Reshaping a nanobody against a nonpolar helical face with a charged rim

The target is the RNA polymerase sigma-70 region 2 domain-containing protein from Mucilaginibacter. Its binding site poses a mixed problem: leucine, isoleucine and methionine side chains form a greasy patch on the helices, while aspartate, glutamate, lysine and arginine crowd around it. A binder must cover the patch with nonpolar groups and still satisfy the charges at its edge. Every structure and binding effect described here is computed; none has been measured.

Target sequence: MKIYPAGTRISDADLCPLIRCDEKKGAGMLYDAYANFLFLNIMRKVQNRELAERLLEETFKKVWHSIPDYKINKERIYTWMKAIADDLAKHALSQLNK

Starting nanobody (124 residues): QVKLEESGGGSVQTGGSLRLTCAASGRSISNAIVGWFRQAPGKEREFVSGISSDGSKSGYADSVKGRFTISRDNAKNTVDLQMNSLKPEDTAIYYCAALIYRRGGGYGPFYFYWGQGTQVTVSS

Here is the predicted structure of the unmutated complex.
């Protein structure tokens, strides 16, 4: 019997097919599993809490819109979401520096 | 805690049918995303089918589409997998899994529970 307590220890291969069966709950589960890690990563790049919070929100909106296109064999789901967040942070920083 | 028990496994000939049942006890799984996975000897566990918490949407691995049907009965606290047109490559231990979302939990608000598994053997 396996129990996965708070925090994610579930393989992407087990998690992803299940969350795709229930889009509403799947989005919430991804947020609860990964939002803190993504926020810290964004904060390291932008060093501005308010901007990082907005970027995190934009990241999950884009993640959910794009989740049917996520390819489990290509990369881990966190790596995929982090790439989205990194892109948004890079764009936001370039706008501030103009 | 929730406990998941699979039943309905057994041996059948190619072309036969079996119905697996995943029965939950301890608490309701009516708000869980539930699925079936299988593992053949020497292979990695793979997704077979899943069903949304309200039963309105289901998914299937390509290898079982058109042959398997997942359903749930939240009043009985069960999820079933009807397996038709069985093939030798469907031989595996079948596991029920429930992904339960708990709002507001610390850094990991959901729980992933597995059953013990039931053997399905399809002979030529």

In the starting model, binder Ile33 (CDR1), Leu99 and Phe110 (both CDR3) cover the target's Leu15, Leu18 and Met29. Binder Arg45 (framework) forms a salt bridge with target Asp14, and binder Lys57 (CDR2) forms one with target Glu23. Binder Ser53 (CDR2) hydrogen-bonds to target Asp22. This design is the first current lead.

Mutant 1 makes two CDR1 changes, isoleucine 33 to asparagine and valine 34 to tyrosine. Together they are expected to hurt binding badly, so the starting design stays the lead. Ile33 packs against target Leu18, Asp22 and Met29, and Val34 lightly touches Leu18. With the changes, the model no longer settles on a credible binding position. Placing a polar side chain against a nonpolar patch may contribute, but the two changes are not separated.

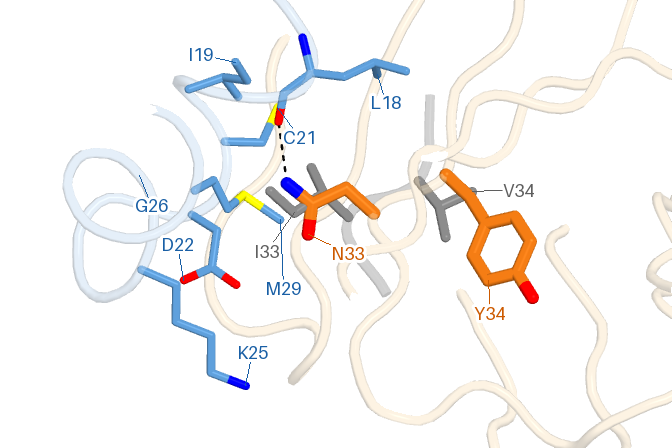
Binder changes isoleucine 33 to asparagine and valine 34 to tyrosine near target Leu18, Asp22, Lys25 and Met29, with old side chains gray, new ones orange and target residues blue. Each close-up shows one of several predicted models, with close polar atoms joined by dashes; the text follows the consensus of the predictions, so the two can differ.

Mutant 2 carries one CDR3 change, phenylalanine 112 to alanine. It is expected to help, and becomes the current lead. Phe112 packs on target Ile10, Asp14 and Leu18; Ala112 keeps only Ile10 but gains a backbone-to-backbone hydrogen bond with target Thr8. Nearby, binder Phe110 gains a similar bond with Ile10 and packs on Tyr34. The smaller side chain possibly lets the loop settle closer to the target.

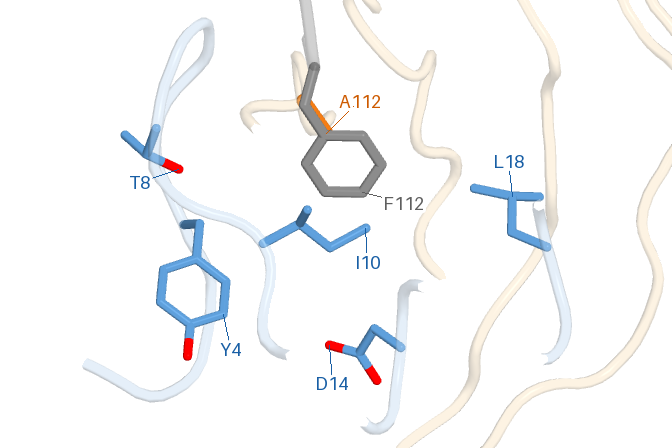
Binder change phenylalanine 112 to alanine, near target Thr8, Ile10, Asp14 and Leu18.

Mutant 3 combines valine 34 to alanine in CDR1 with proline 109 to isoleucine and phenylalanine 110 to isoleucine in CDR3. The trio is expected to make little difference, and the lead stands. Position 34 still only grazes target Leu18, and position 109 still packs on Arg9. Ile110 keeps Leu15, Met29 and Ala33 and adds packing on Ile10, but loses Leu30, Tyr34 and the backbone bond with Ile10. One nonpolar side chain replaces another, which probably explains the small effect.

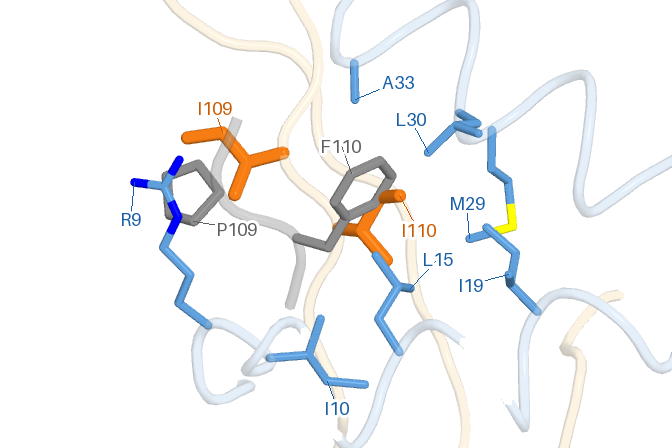
Binder changes proline 109 to isoleucine and phenylalanine 110 to isoleucine, near target Arg9, Ile10, Leu15, Met29 and Ala33.

Mutant 4 pairs serine 53 to histidine in CDR2 with tyrosine 113 to threonine in CDR3. Little change is expected, and the lead is kept. His53 retains both the backbone and the side-chain hydrogen bonds to target Asp22, along with packing on Lys25. Thr113 merely grazes Ala6 and Gly7, where Tyr113 packs, as suits a smaller side chain; that contact seems to matter little here.

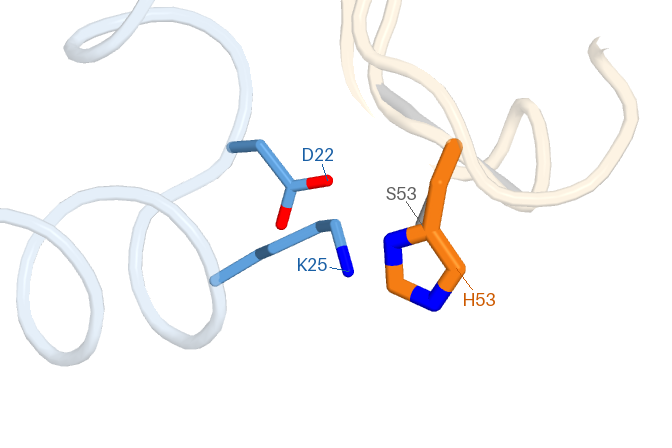
Binder change serine 53 to histidine, near target Asp22 and Lys25.

Mutant 5 changes isoleucine 100 to valine and glycine 106 to glutamate, both in CDR3. Neither help nor hurt of any note is expected, so the lead remains. Position 100 touches target Met29 only lightly before and after. Gly106 brushes Asp32 and Phe37, while Glu106 has no lasting contact; its negative charge would gain nothing from nearby Asp32.

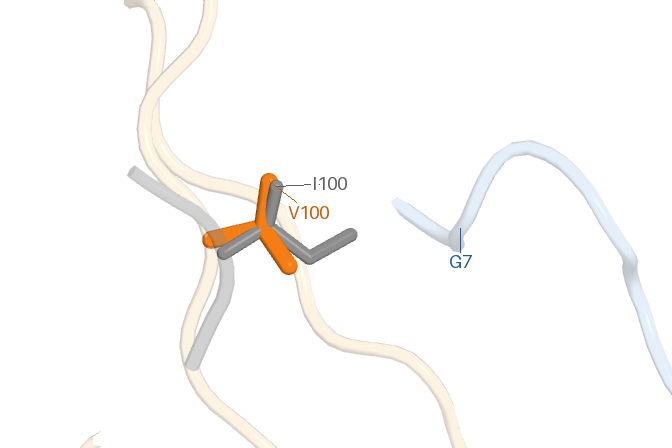
Binder change isoleucine 100 to valine, with target Gly7 drawn.

Mutant 6 has a single CDR2 change, serine 58 to threonine. It is expected to leave binding about the same, and is not carried forward. Ser58 makes no steady contact, and Thr58 only skims target Cys21. Binder Ser53 loses its packing on Lys25, evidently at little cost. A modest gain in size at the rim probably has little to act on.

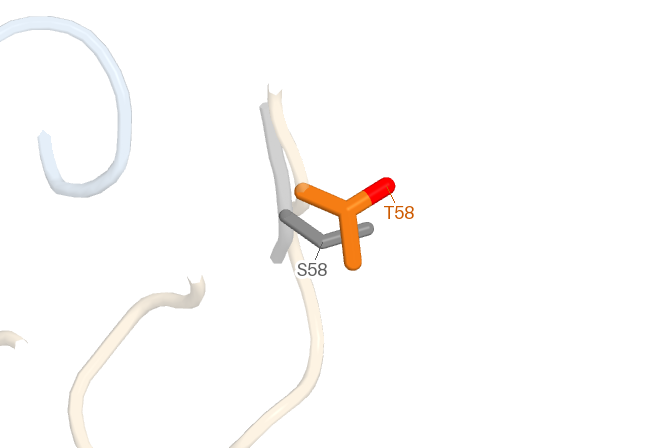
Binder change serine 58 to threonine, with no target residue close enough to be drawn.

Mutant 7 changes glycine 50 to isoleucine in CDR2. This single change is expected to hurt badly, and the lead is retained. Gly50 lies lightly against target Leu18 and Cys21, but the model with Ile50 finds no dependable binding position. Glycine has no side chain beyond a hydrogen, so crowding by the added bulk is a likely cause.

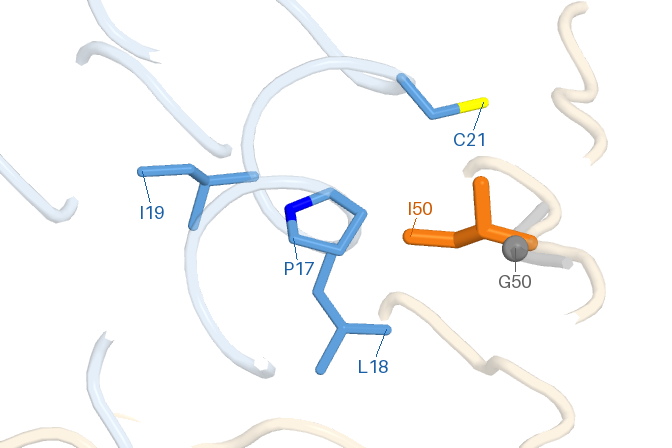
Binder change glycine 50 to isoleucine, near target Pro17, Leu18, Ile19 and Cys21.

Mutant 8 changes glycine 105 to leucine in CDR3. It is expected to be roughly neutral, leaving the lead in place. Gly105 has no steady target contact, and Leu105 reaches target Lys2 only lightly. A larger nonpolar side chain probably brings little when it finds no nonpolar surface to cover.

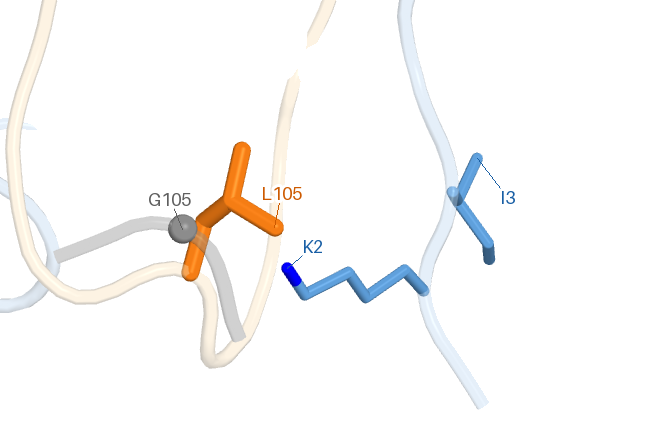
Binder change glycine 105 to leucine, near target Lys2 and Ile3.

Mutant 9 makes two CDR3 changes, tyrosine 101 to arginine and phenylalanine 110 to tyrosine. No clear shift in binding is expected, and the lead holds. Arg101 still packs on target Met29 and forms a salt bridge with Asp32, as opposite charges can. Tyr110 also hydrogen-bonds to Asp32, but loses packing on Leu15, Leu30 and Tyr34. Binder Asn31 loses its backbone bond to Lys25, so gains and losses may offset.

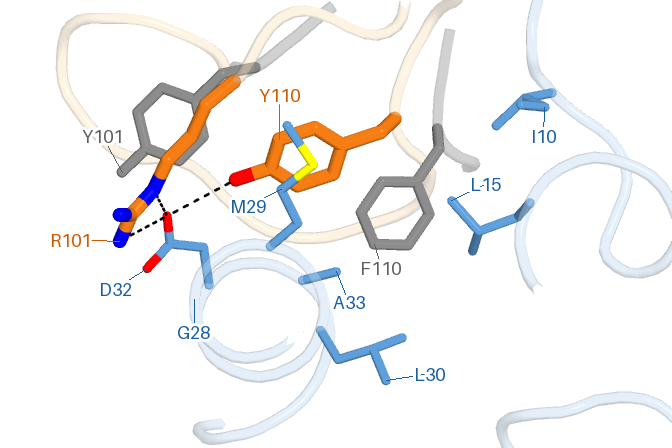
Binder changes tyrosine 101 to arginine and phenylalanine 110 to tyrosine, near target Leu15, Met29, Leu30 and Asp32.

Mutant 10 changes asparagine 31 to leucine in CDR1. The expected effect is negligible, and the lead does not move. The hydrogen bond to target Lys25 comes from the binder's backbone, so it survives the new side chain, which probably accounts for the tolerance.

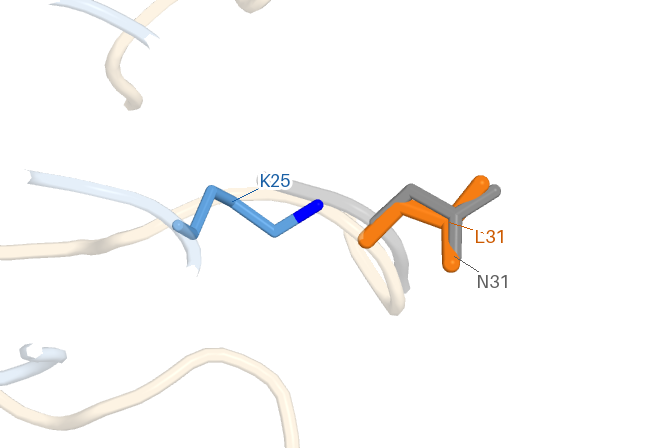
Binder change asparagine 31 to leucine, near target Lys25.

Mutant 11 joins glycine 35 to glutamate in CDR1 with serine 52 to leucine in CDR2. The pair is expected to hurt badly, and is dropped. Gly35 lightly touches target Leu18, and Ser52 packs on Asp22; with both changes, no trustworthy placement emerges. A charged side chain facing a leucine is a plausible problem, though the pair leaves the blame undivided.

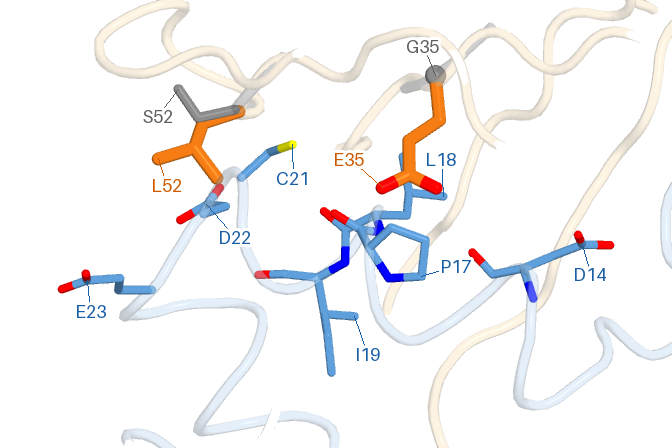
Binder changes glycine 35 to glutamate and serine 52 to leucine, laid onto the earlier design's pose near target Leu18, Cys21 and Asp22.

Mutant 12 changes serine 53 to threonine in CDR2. Binding is expected to stay about level, and the lead is unchanged. Thr53 keeps both hydrogen bonds to target Asp22 and the packing on Lys25. Threonine shares serine's hydroxyl group, which fits this result.

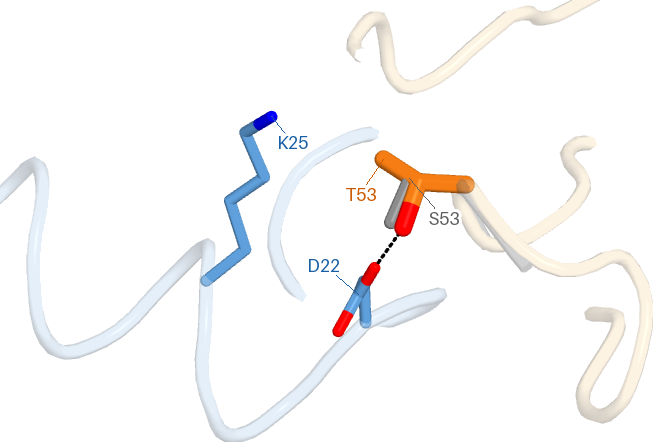
Binder change serine 53 to threonine, near target Asp22 and Lys25.

Mutant 13 couples serine 53 to tyrosine in CDR2 with phenylalanine 110 to isoleucine in CDR3. It is expected neither to help nor to hurt appreciably, so the lead persists. Tyr53 keeps the backbone bond to target Asp22 and packing on Lys25, but not the second bond to Asp22. Ile110 keeps its backbone bond with Ile10 and packs on Ile10, Leu15, Met29 and Ala33, again a nonpolar replacement.

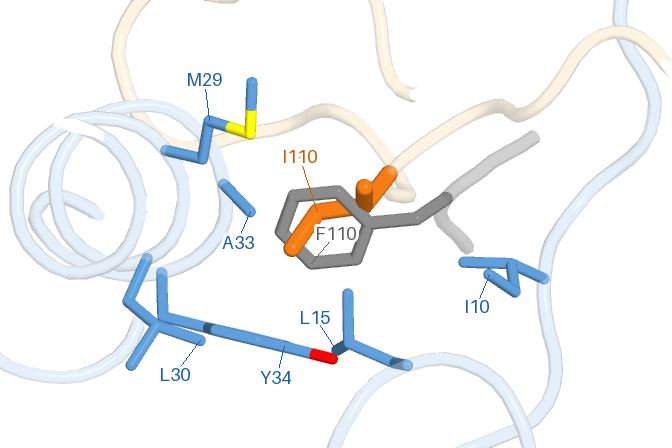
Binder change phenylalanine 110 to isoleucine, near target Ile10, Leu15, Met29 and Ala33.

Mutant 14 changes isoleucine 100 to leucine and tyrosine 111 to phenylalanine, both in CDR3. The pair is expected to have little effect, and the lead carries on. Leu100 still only brushes target Met29. Phe111 keeps Thr8 and Arg9 and adds Gly7, consistent with the aromatic ring being retained.

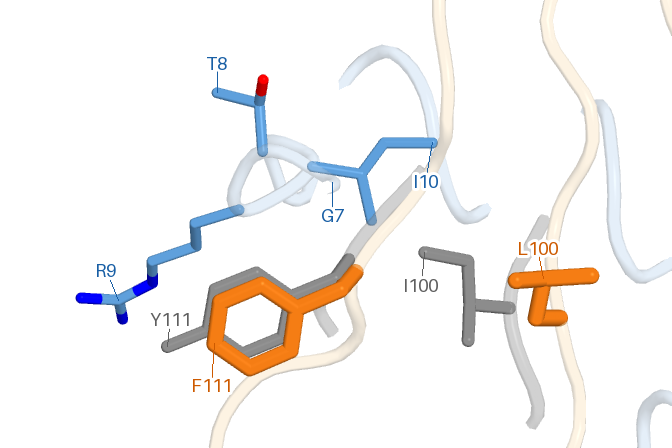
Binder changes isoleucine 100 to leucine and tyrosine 111 to phenylalanine, near target Gly7, Thr8 and Arg9.

Mutant 15 combines tyrosine 107 to phenylalanine with phenylalanine 110 to isoleucine, both in CDR3. The combination is expected to help, and becomes the current lead. Tyr107 packs on target Phe37, whereas Phe107 has no steady contact. Ile110 keeps the backbone bond with Ile10 and packs on Ile10, Leu15, Met29, Leu30 and Ala33, giving up Tyr34. These contacts do not explain the gain, and neither change is tested alone.

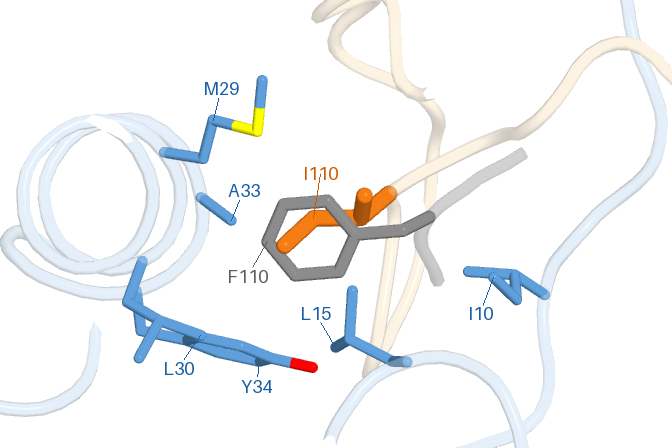
Binder change phenylalanine 110 to isoleucine, near target Ile10, Leu15, Met29, Leu30 and Ala33.

Mutant 16 pairs serine 53 to lysine in CDR2 with tyrosine 113 to phenylalanine in CDR3. It is expected to perform much like the lead, which stays. Lys53 keeps only the backbone bond to target Asp22 and loses packing on Lys25, perhaps because like charges repel. Phe113 packs on Ala6 and Gly7 as Tyr113 does.

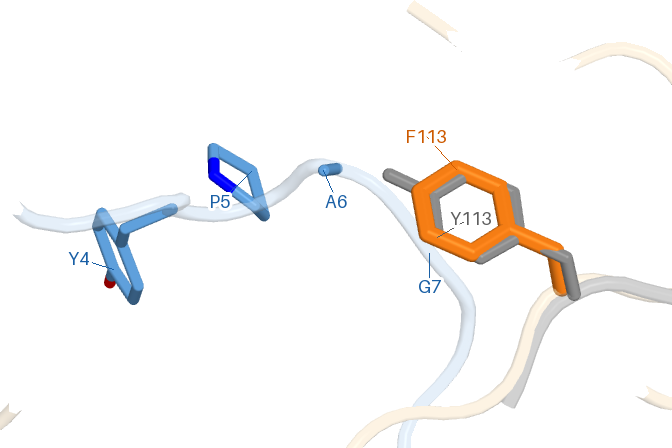
Binder change tyrosine 113 to phenylalanine, near target Pro5, Ala6 and Gly7.

Mutant 17 brings together asparagine 31 to aspartate in CDR1, serine 52 to glycine in CDR2 and proline 109 to isoleucine in CDR3. The trio is expected to help, and becomes the current lead. Asp31 loses the backbone bond to target Lys25 and only grazes it; Gly52 touches Cys21 and Asp22 lightly. Ile109 packs on Arg9, where Pro109 has no steady contact in this lead, and binder Lys57 now packs on Cys21. The contacts do not show which change matters.

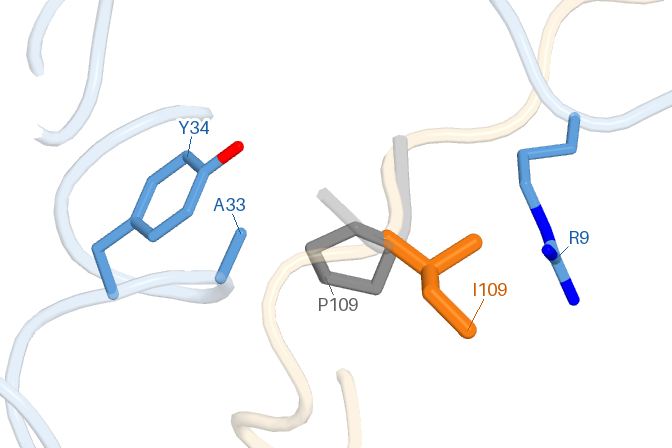
Binder change proline 109 to isoleucine, near target Arg9, Ala33 and Tyr34.

Mutant 18 combines isoleucine 33 to tryptophan in CDR1 with glycine 50 to leucine and glycine 52 to arginine in CDR2. Together they are expected to hurt badly, so the lead survives. The binder shifts on the target: Trp33 packs on Gly28 and Met29 and hydrogen-bonds to Asp32, and Leu50 packs on Leu18, but binder Ser53 loses all its contacts with Asp22 and Lys25. Three larger side chains probably cannot fit the original arrangement.

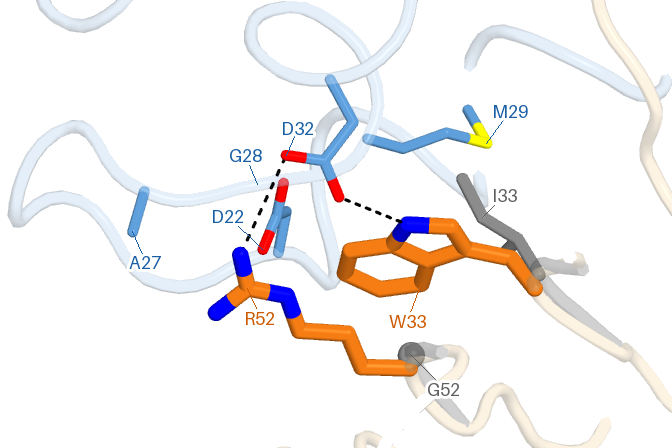
Binder changes isoleucine 33 to tryptophan and glycine 52 to arginine, with the old binder laid onto the new pose near target Asp22, Gly28, Met29 and Asp32.

The best design overall is mutant 17, which is predicted to bind far better than the starting nanobody. It carries Asp31, Gly52, Phe107, Ile109, Ile110 and Ala112.

Final sequence: QVKLEESGGGSVQTGGSLRLTCAASGRSISDAIVGWFRQAPGKEREFVSGIGSDGSKSGYADSVKGRFTISRDNAKNTVDLQMNSLKPEDTAIYYCAALIYRRGGGFGIIYAYWGQGTQVTVSS

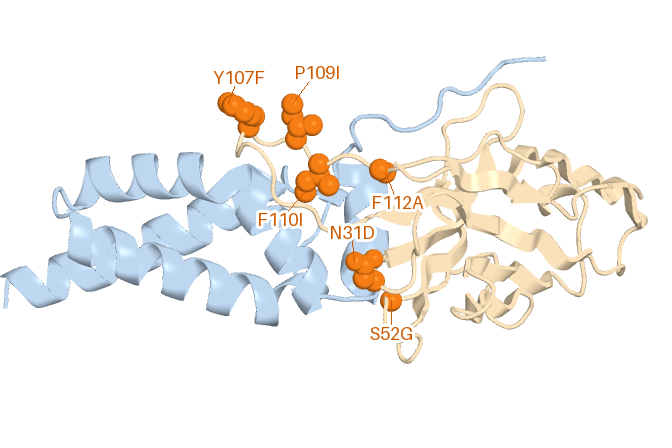
The whole final complex, with the target pale blue, the binder pale orange and the side chains that differ from the start shown as orange spheres.

What this target wants, according to the predictions, is a nonpolar centre with a polar edge. Binder positions 33, 99 and 110 carry the centre, over target Leu15, Leu18 and Met29. Isoleucine is favored at 33; asparagine and tryptophan there appear only in combinations that fare badly. Position 110 accepts phenylalanine, tyrosine or isoleucine, and the final design uses isoleucine. Small alanine at 112 is the one helpful change seen in isolation.

At the edge, binder Arg45 and Lys57 pair with target Asp14 and Glu23; neither was varied, so their value is inferred from contacts alone. Position 53 suits a small hydroxyl side chain beside target Asp22, although larger replacements, tested alongside other changes, cost little.

The clearest thing to avoid is bulk at position 50: isoleucine alone is expected to hurt badly, and leucine appears in another failing combination. Glutamate at 35 and leucine at 52 also call for caution, having failed as a pair, while glycine at 52 belongs to a helpful trio. Positions 58, 100 and 105 offer little leverage with the changes tried.